Target, a CUB domain of human cubilin: CGGIQIGDSGVITSPNYPNAYDSLTHCSSLLEAPQGHTITLTFSDFDIEPHTTCAWDSVTVRNGGSPESPIIGQYCGNSNPRTIQSGSNQLVVTFNSDHSLQGGGFYATWNTQ

Starting antibody Fv: VH: QVQLQESGPGLVKPSETLSLTCTVSGFSVSEYDHHWVRQAPGKGLEWLGVIWYDGDTLYNTPFTSRLTISVDTSKNQFSLKLSSVTAADTAVYYCARGKLIRLDHWGQGTLVTVSS VL: EIVLTQSPDFQSVTPKEKVTITCRASQSIIGNLHWYQQKPDQSPKLLIKHVSFLESGIPSRFSGSGSGTDFTLTINSLEAEDAATYYCQQNLFDLLTFGQGTKLEIK

Structure prediction before any mutation:
Amino acid sequence: CGGIQIGDSGVITSPNYPNAYDSLTHCSSLLEAPQGHTITLTFSDFDIEPHTTCAWDSVTVRNGGSPESPIIGQYCGNSNPRTIQSGSNQLVVTFNSDHSLQGGGFYATWNTQ
Amino acid sequence: QVQLQESGPGLVKPSETLSLTCTVSGFSVSEYDHHWVRQAPGKGLEWLGVIWYDGDTLYNTPFTSRLTISVDTSKNQFSLKLSSVTAADTAVYYCARGKLIRLDHWGQGTLVTVSS
Amino acid sequence: EIVLTQSPDFQSVTPKEKVTITCRASQSIIGNLHWYQQKPDQSPKLLIKHVSFLESGIPSRFSGSGSGTDFTLTINSLEAEDAATYYCQQNLFDLLTFGQGTKLEIK
Repeated sequence: CGGIQIGDSGVITSPNYPNAYDSLTHCSSLLEAPQGHTITLTFSDFDIEPHTTCAWDSVTVRNGGSPESPIIGQYCGNSNPRTIQSGSNQLVVTFNSDHSLQGGGFYATWNTQ
Repeated sequence: QVQLQESGPGLVKPSETLSLTCTVSGFSVSEYDHHWVRQAPGKGLEWLGVIWYDGDTLYNTPFTSRLTISVDTSKNQFSLKLSSVTAADTAVYYCARGKLIRLDHWGQGTLVTVSS
Repeated sequence: EIVLTQSPDFQSVTPKEKVTITCRASQSIIGNLHWYQQKPDQSPKLLIKHVSFLESGIPSRFSGSGSGTDFTLTINSLEAEDAATYYCQQNLFDLLTFGQGTKLEIK
């Protein structure tokens, strides 16, 4: 988790995957496809502490390359994301955990369209 | 203890609808994603489709016009209906629990024969 | 449609030997590859998720490797109980497909 991935495919995971993620963690992964392409993000494991508004632990996916880019979705617990399509050549995937319960994390792959 | 059990008629006539129910225990049907997979005699596994925890569905392409997967939360069950069956639909049908797309628990399977 | 092709379809094996089964995808599936074991007259059992991560309770003699289009399941020091059919499964774009299976029998 974290950093910048430039290319046409890759893998992103929560910290320590497949083991439980740590408390009080914040990391953002920037995904960048070639200009003129879009990104498909597929989750295949998702186990994040549940909350009705995802206020504690969350995965947030944004369409674009900055922390101010529009949110596509915010996910935790039973709000498991499925395949997500970007509207641009960039996605930012941000993981946050609070100081309490931890889950098994997430595993996702991305590729260009 | 997590368990899944398929039930339904073992014999279905051609052109009729195959209907199966999966009863789950040890967890609530609303907590996970639920899949149907079949296996024709002597053949490999074929994924039919999924009903996601939120009630949305996705069906494998050959089955989009014939397949319906549904959930009954009050009975802790999910079900399969496959319309207009032929002999090619003869198979062992498995229900499976998904943690998303990983099928971590499976029922025992039930053979359904399509024959006149 | 993403097609998974396993090799070999069938292999007669001897206990204590190393066994390798391959799975090739018709297009890159990155790390979206999982392995299942199906013993005779039983339902399938998940062995390995995401190429290489063993499920809880699976013996360490099983391992997986690969990426992109080419993947391998390895059984180090085969046990008689490992006689089964093995399937790879992919999940790219939330659509699941299985390989055709590889049957292992004891000599």

The site is a set of target strands, including Thr42, Ser44, Asp45, Tyr107 and Thr109, bordered by loops carrying Tyr17, Pro18 and Asn78 to Thr83. The light chain covers much of the strand surface, while heavy-chain CDR-H2 meets the loop around target Arg82. Numbering is sequential along each chain. All structures and binding effects here are computed, and would have to be confirmed by experiment.

The first trial, heavy-chain Leu100Gly, comes out ahead of the starting design in the prediction and becomes the current lead. The CDR-H3 leucine rests against target Phe43, Ser44 and Asn80, whereas glycine only grazes that area. Heavy-chain Tyr32 and Asp33 now reach target Asn78 and Ser79, while heavy-chain Tyr53 gives up part of its hold on that loop. In this setting, removing the side chain may let the heavy-chain loops settle differently.

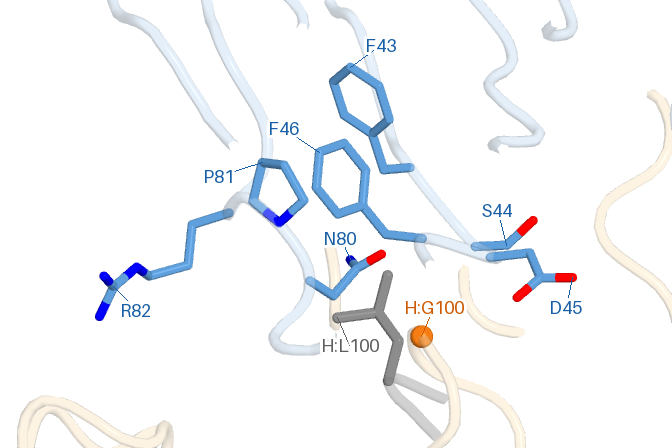
Heavy-chain Leu100Gly, with the old side chain in gray, the new residue in orange, and target residues including Phe43, Ser44 and Asn80 in blue. The close-ups each come from a single predicted structure, whose polar contacts are dashed; some don't hold up in repeat predictions, and the text doesn't count them.

Light-chain Phe53Ile also comes out ahead in the prediction and is carried forward. Both side chains at this CDR-L2 position lie against target Tyr17 and Pro18, so that patch does not seem to need an aromatic partner. Isoleucine may fit it more comfortably, though the contacts do not explain the gain.

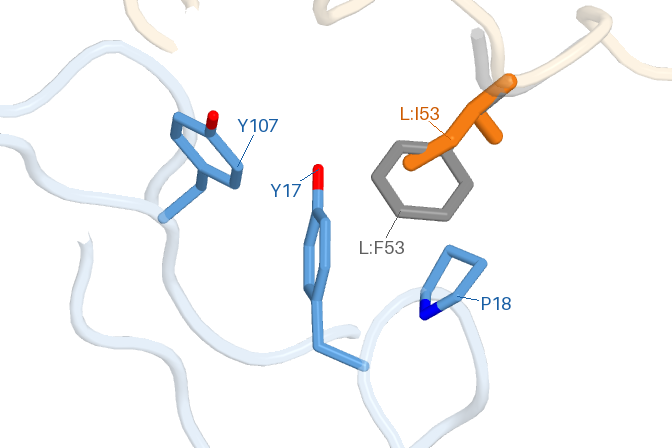
Light-chain Phe53Ile beside target Tyr17, Pro18 and Tyr107.

With light-chain Ile30Tyr, the design falls behind the current lead in the prediction. The CDR-L1 isoleucine touches target Ser9 and Thr109; tyrosine keeps Ser9 but exchanges Thr109 for Asn111. Light-chain Asn32 also loses its packing against target Thr109, and the light-chain Phe93 backbone loses its hydrogen bond to target Thr42. The larger ring may be shifting its neighbours on the strands.

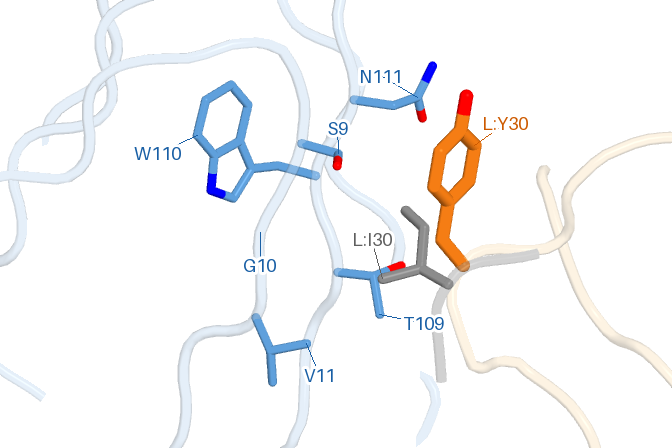
Light-chain Ile30Tyr with target Ser9, Thr109 and Asn111.

Light-chain Lys49Glu comes out about level in the prediction, so lysine stays. This framework replacement turns a salt bridge with target Asp45 into a close approach of like charges. However, the glutamate hydrogen-bonds to target Tyr17, and light-chain Asn32 gains a bond to target Ser44, which may offset the repulsion.

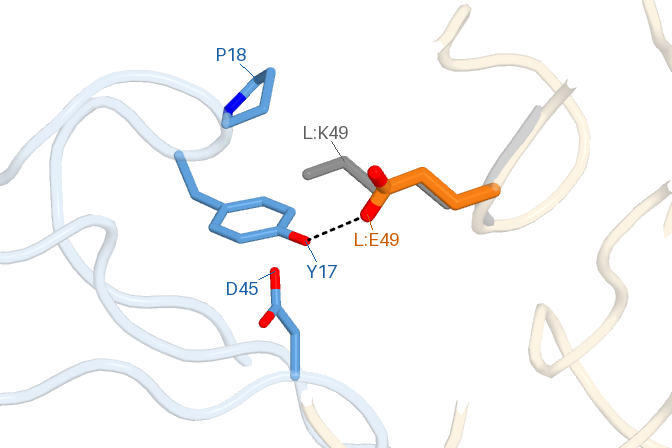
Light-chain Lys49Glu near target Tyr17, Pro18 and Asp45.

The prediction puts light-chain His50Val slightly ahead, and the replacement joins the current lead. Valine gives up the CDR-L2 histidine's hydrogen bonds to target Tyr17 and Ser44 but still sits against Ser44, Asp45 and Tyr107. New hydrogen bonds run from light-chain Asn32 to target Ser44 and from heavy-chain Arg102 to target Asn80, while heavy-chain Tyr32 and Asp33 lose their loop contacts. A compact side chain may preserve the packing while leaving the polar work to neighbours.

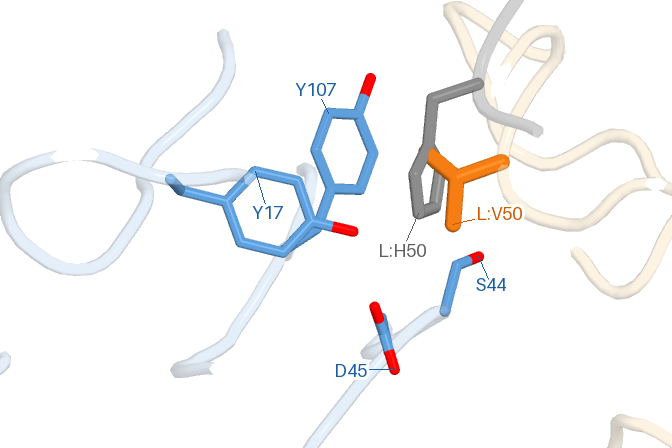
Light-chain His50Val among target Tyr17, Ser44, Asp45 and Tyr107.

Heavy-chain Tyr32Ala leaves the prediction essentially unchanged and is not kept. In the current lead this CDR-H1 tyrosine only brushes target Ser79, and alanine makes no lasting contact. The ring appears to contribute little here.

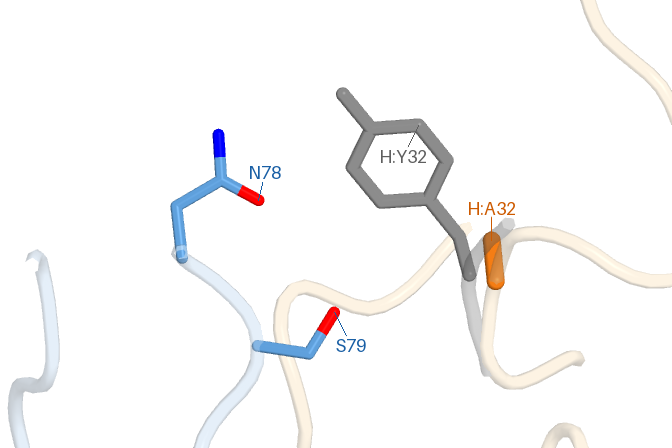
Heavy-chain Tyr32Ala with target Asn78 and Ser79.

Heavy-chain Gly100Leu, which restores the starting residue, runs about even in the prediction, and glycine remains. Where glycine skims target Ser79 and Asn80, leucine leans on Phe43 and Arg82. Heavy-chain Tyr53 regains packing on the target loop, but heavy-chain Arg102 and light-chain Asn91 lose hydrogen bonds. Glycine's earlier advantage therefore seems to depend on the surrounding residues.

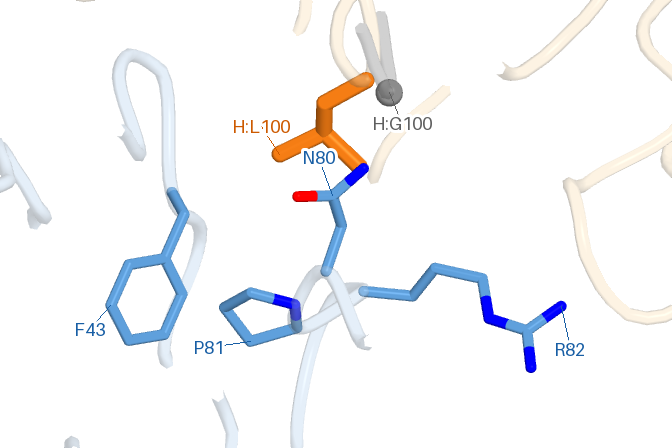
Heavy-chain Gly100Leu beside target Phe43, Asn80 and Arg82.

The trial of heavy-chain Trp52Tyr ends roughly level in the prediction, leaving tryptophan in place. Either CDR-H2 ring lies against target Arg82. Aromatic faces pair well with arginine's flat, charged group, and the smaller ring apparently suffices.

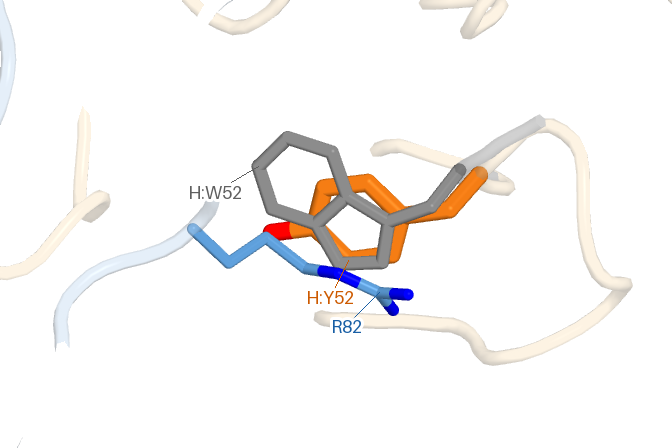
Heavy-chain Trp52Tyr next to target Arg82.

Light-chain Asn91Asp comes out behind in the prediction. The CDR-L3 asparagine hydrogen-bonds to target Ser44 and the backbone of Phe43, while aspartate keeps the Ser44 bond but loses the backbone one. The side chains are similar in size, so the likely cost is exchanging an amide, which can donate a hydrogen bond, for a charged group that only accepts.

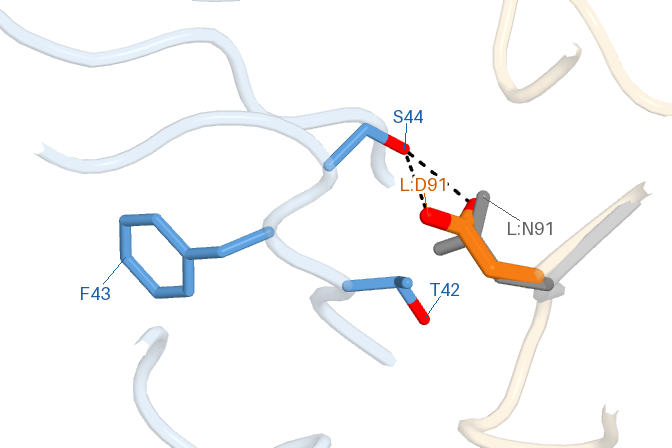
Light-chain Asn91Asp with target Thr42, Phe43 and Ser44.

Light-chain Asp94Glu likewise lands behind the current lead in the prediction. Both CDR-L3 acids contact target Arg82 and Thr83 and bond to the Thr83 backbone, but glutamate loses the hydrogen bond to that threonine's side chain. With the charge unchanged, the extra length probably spoils the fit.

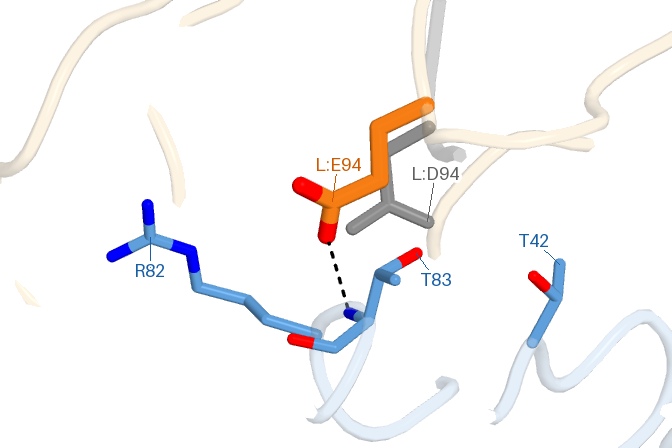
Light-chain Asp94Glu near target Thr42, Arg82 and Thr83.

For heavy-chain Arg102Asn, the prediction is about the same, and the current lead stands. Asparagine retains the CDR-H3 arginine's hydrogen bond to the target Ser44 backbone, but drops its salt bridge with Asp45 and its bond to Asn80. Those interactions may bring little net benefit, since charged and polar groups must shed water to form them.

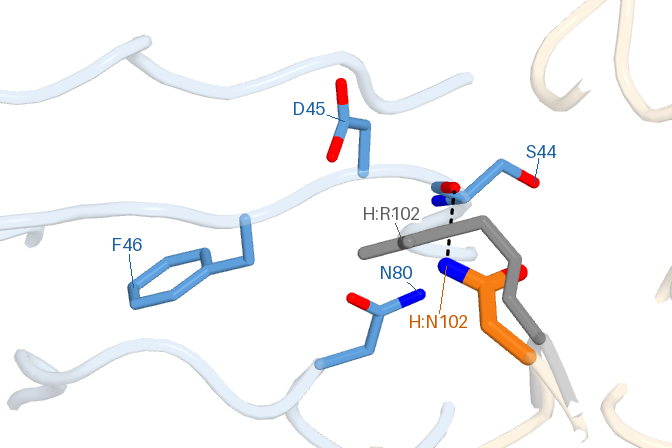
Heavy-chain Arg102Asn with target Ser44, Asp45 and Asn80.

Light-chain Phe93Thr comes out neither ahead nor behind in the prediction and is not adopted. The CDR-L3 phenylalanine covers target Thr40 and bonds through its backbone to Thr42, whereas threonine scarcely reaches either. The backbones of light-chain Leu92 and Asp94 gain bonds to target Thr42 and Thr83, respectively, which may make up for the missing ring.

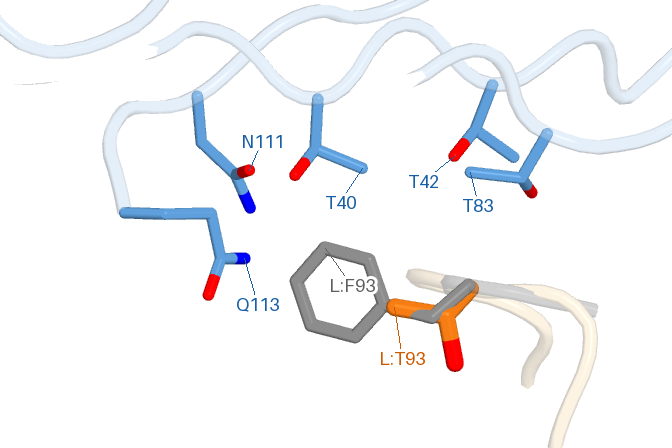
Light-chain Phe93Thr beside target Thr40, Thr42 and Thr83.

Light-chain Asn32Gln comes out far behind in the prediction. The CDR-L1 asparagine hydrogen-bonds to target Ser44 and Thr109, linking the strands that carry them. Glutamine touches target Thr42 and Thr109 but makes neither bond, and the light-chain Phe93 backbone also loses its bond to Thr42. The added methylene probably carries the amide past its hydroxyl partners and disturbs the neighbouring loop.

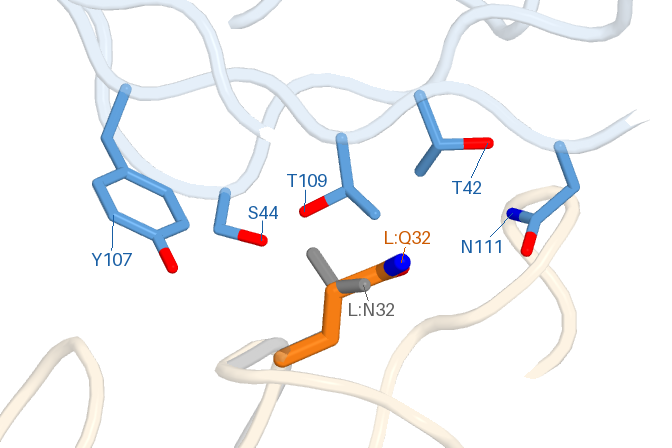
Light-chain Asn32Gln among target Thr42, Ser44 and Thr109.

The prediction places light-chain Asp94Thr behind the current lead. Threonine still hydrogen-bonds to target Thr83 but lacks the aspartate's packing against Arg82 and Thr83, and it removes a negative charge near the arginine. Read alongside the glutamate trial, this suggests that both shape and charge matter here.

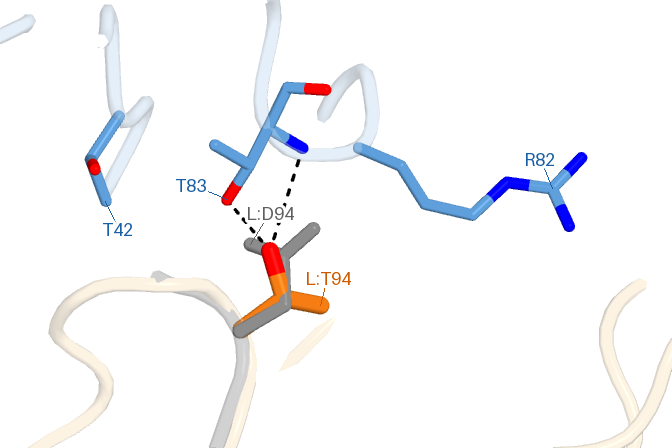
Light-chain Asp94Thr with target Thr42, Arg82 and Thr83.

Light-chain Lys49Asn makes little difference to the prediction, so lysine again stays. The shorter side chain loses the salt bridge with target Asp45 and has only glancing contact with it and Ser44. As with glutamate at this position, the bridge appears dispensable.

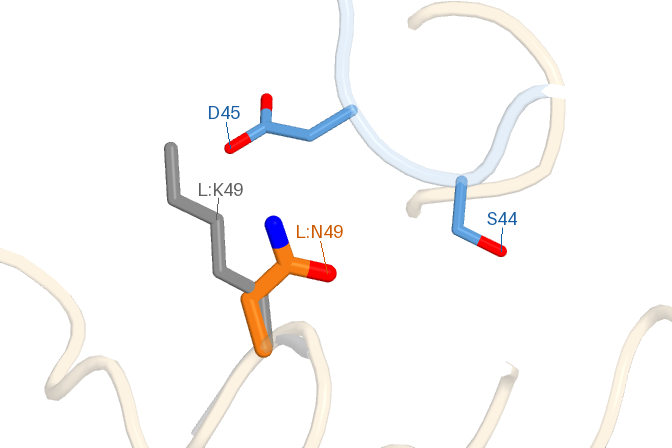
Light-chain Lys49Asn near target Ser44 and Asp45.

Heavy-chain Lys99Arg roughly ties with the current lead in the prediction and is not carried forward. The CDR-H3 lysine lies against target Ser79, while arginine hydrogen-bonds to the backbone of Asn78. This looks like an even trade on the same loop, with the charge preserved.

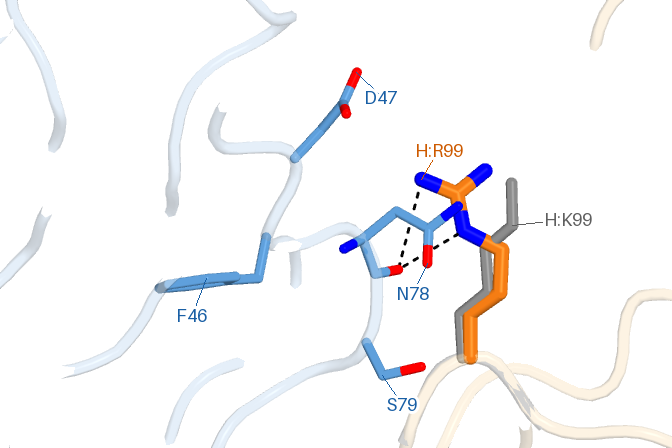
Heavy-chain Lys99Arg with target Asp47, Asn78 and Ser79.

With light-chain Asn32Thr, the design comes out behind in the prediction. Threonine stays in contact with target Thr109 but loses the asparagine's hydrogen bonds to it and to Ser44. A shorter and a longer polar side chain both miss these bonds, which points to a need for asparagine's particular reach.

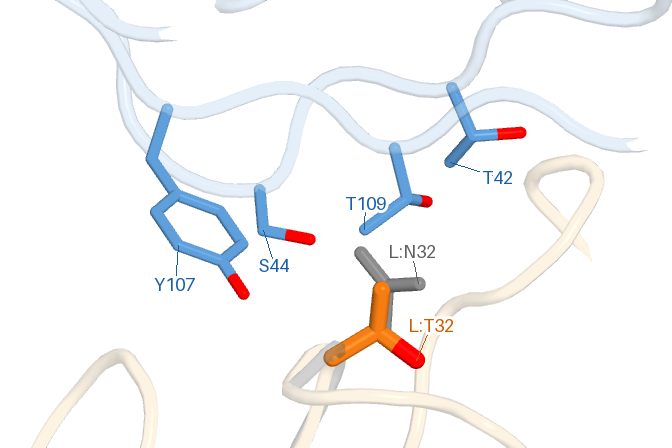
Light-chain Asn32Thr beside target Ser44, Tyr107 and Thr109.

Light-chain Phe93Leu probably comes out behind in the prediction, and phenylalanine is retained. Leucine still meets target Thr40, but the backbone hydrogen bond to Thr42 disappears. Unlike the threonine variant, this one gains no substitute bond from light-chain Leu92, which could account for the difference.

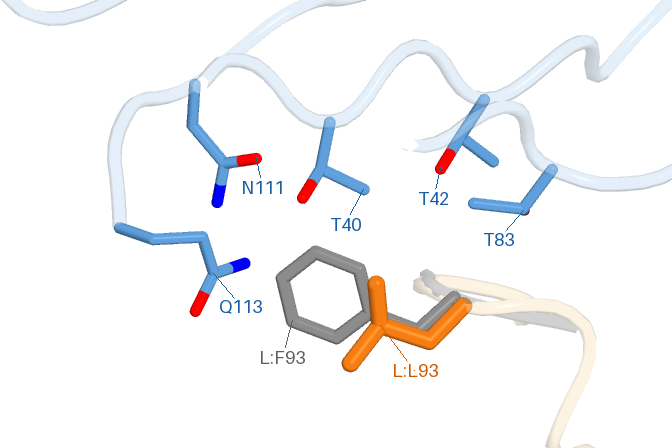
Light-chain Phe93Leu with target Thr40, Thr42 and Asn111.

Light-chain Asn91Glu falls behind the current lead in the prediction. Like aspartate, glutamate bonds to target Ser44 but not to the Phe43 backbone. The bond from light-chain Phe93 to target Thr42 also goes. Since acids of either length trail, the missing donor or added charge is a likelier cause than reach.

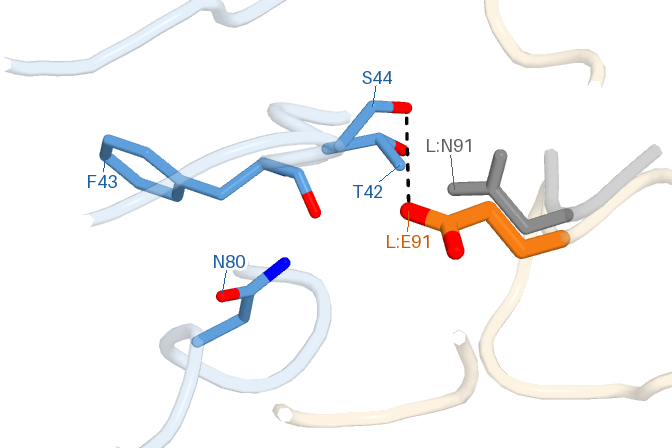
Light-chain Asn91Glu near target Thr42, Phe43 and Ser44.

The best design overall combines heavy-chain Leu100Gly with light-chain His50Val/Phe53Ile. It comes out far ahead of the start in the prediction, and its interface is modelled with confidence.

Final antibody Fv: VH: QVQLQESGPGLVKPSETLSLTCTVSGFSVSEYDHHWVRQAPGKGLEWLGVIWYDGDTLYNTPFTSRLTISVDTSKNQFSLKLSSVTAADTAVYYCARGKGIRLDHWGQGTLVTVSS VL: EIVLTQSPDFQSVTPKEKVTITCRASQSIIGNLHWYQQKPDQSPKLLIKVVSILESGIPSRFSGSGSGTDFTLTINSLEAEDAATYYCQQNLFDLLTFGQGTKLEIK

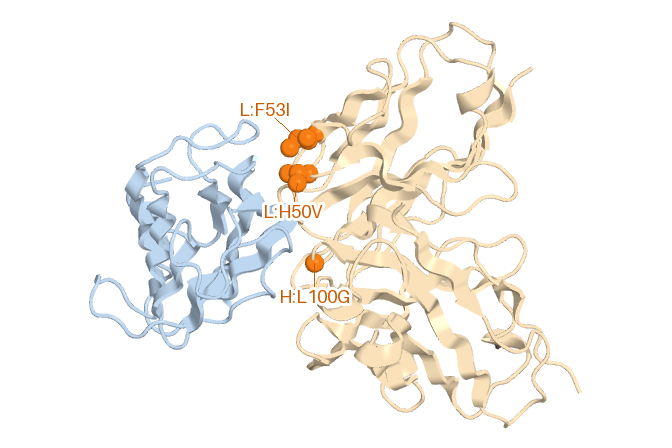
The whole final complex, with the target in pale blue, the antibody in pale orange and the side chains that differ from the start as orange spheres.

Against this target, the predictions favor short polar side chains placed precisely. The clearest preferences are light-chain Asn32 between target Ser44 and Thr109, light-chain Asn91 at target Ser44 and the Phe43 backbone, and light-chain Asp94 at target Arg82 and Thr83. Around these they favor compact hydrophobic residues: light-chain Ile30 on target Thr109, light-chain Ile53 on target Tyr17 and Pro18, and, by a slight margin, light-chain Val50 over target Ser44, Asp45 and Tyr107. A hydrogen bond from the CDR-L3 backbone to target Thr42 also seems worth preserving.

The predictions allow more freedom elsewhere. Tryptophan or tyrosine serves at heavy-chain 52 against target Arg82, whose salt bridges with heavy-chain Asp54 and Asp56 are untested. Glycine at heavy-chain 100 helps in the starting design but is matched by leucine later, and light-chain Lys49 or heavy-chain Arg102 can individually give up its bridge to target Asp45. The replacements to avoid, as predicted, are in the light chain: tyrosine at 30, an acid at 91, glutamate or threonine at 94, probably leucine at 93, and threonine or especially glutamine at 32.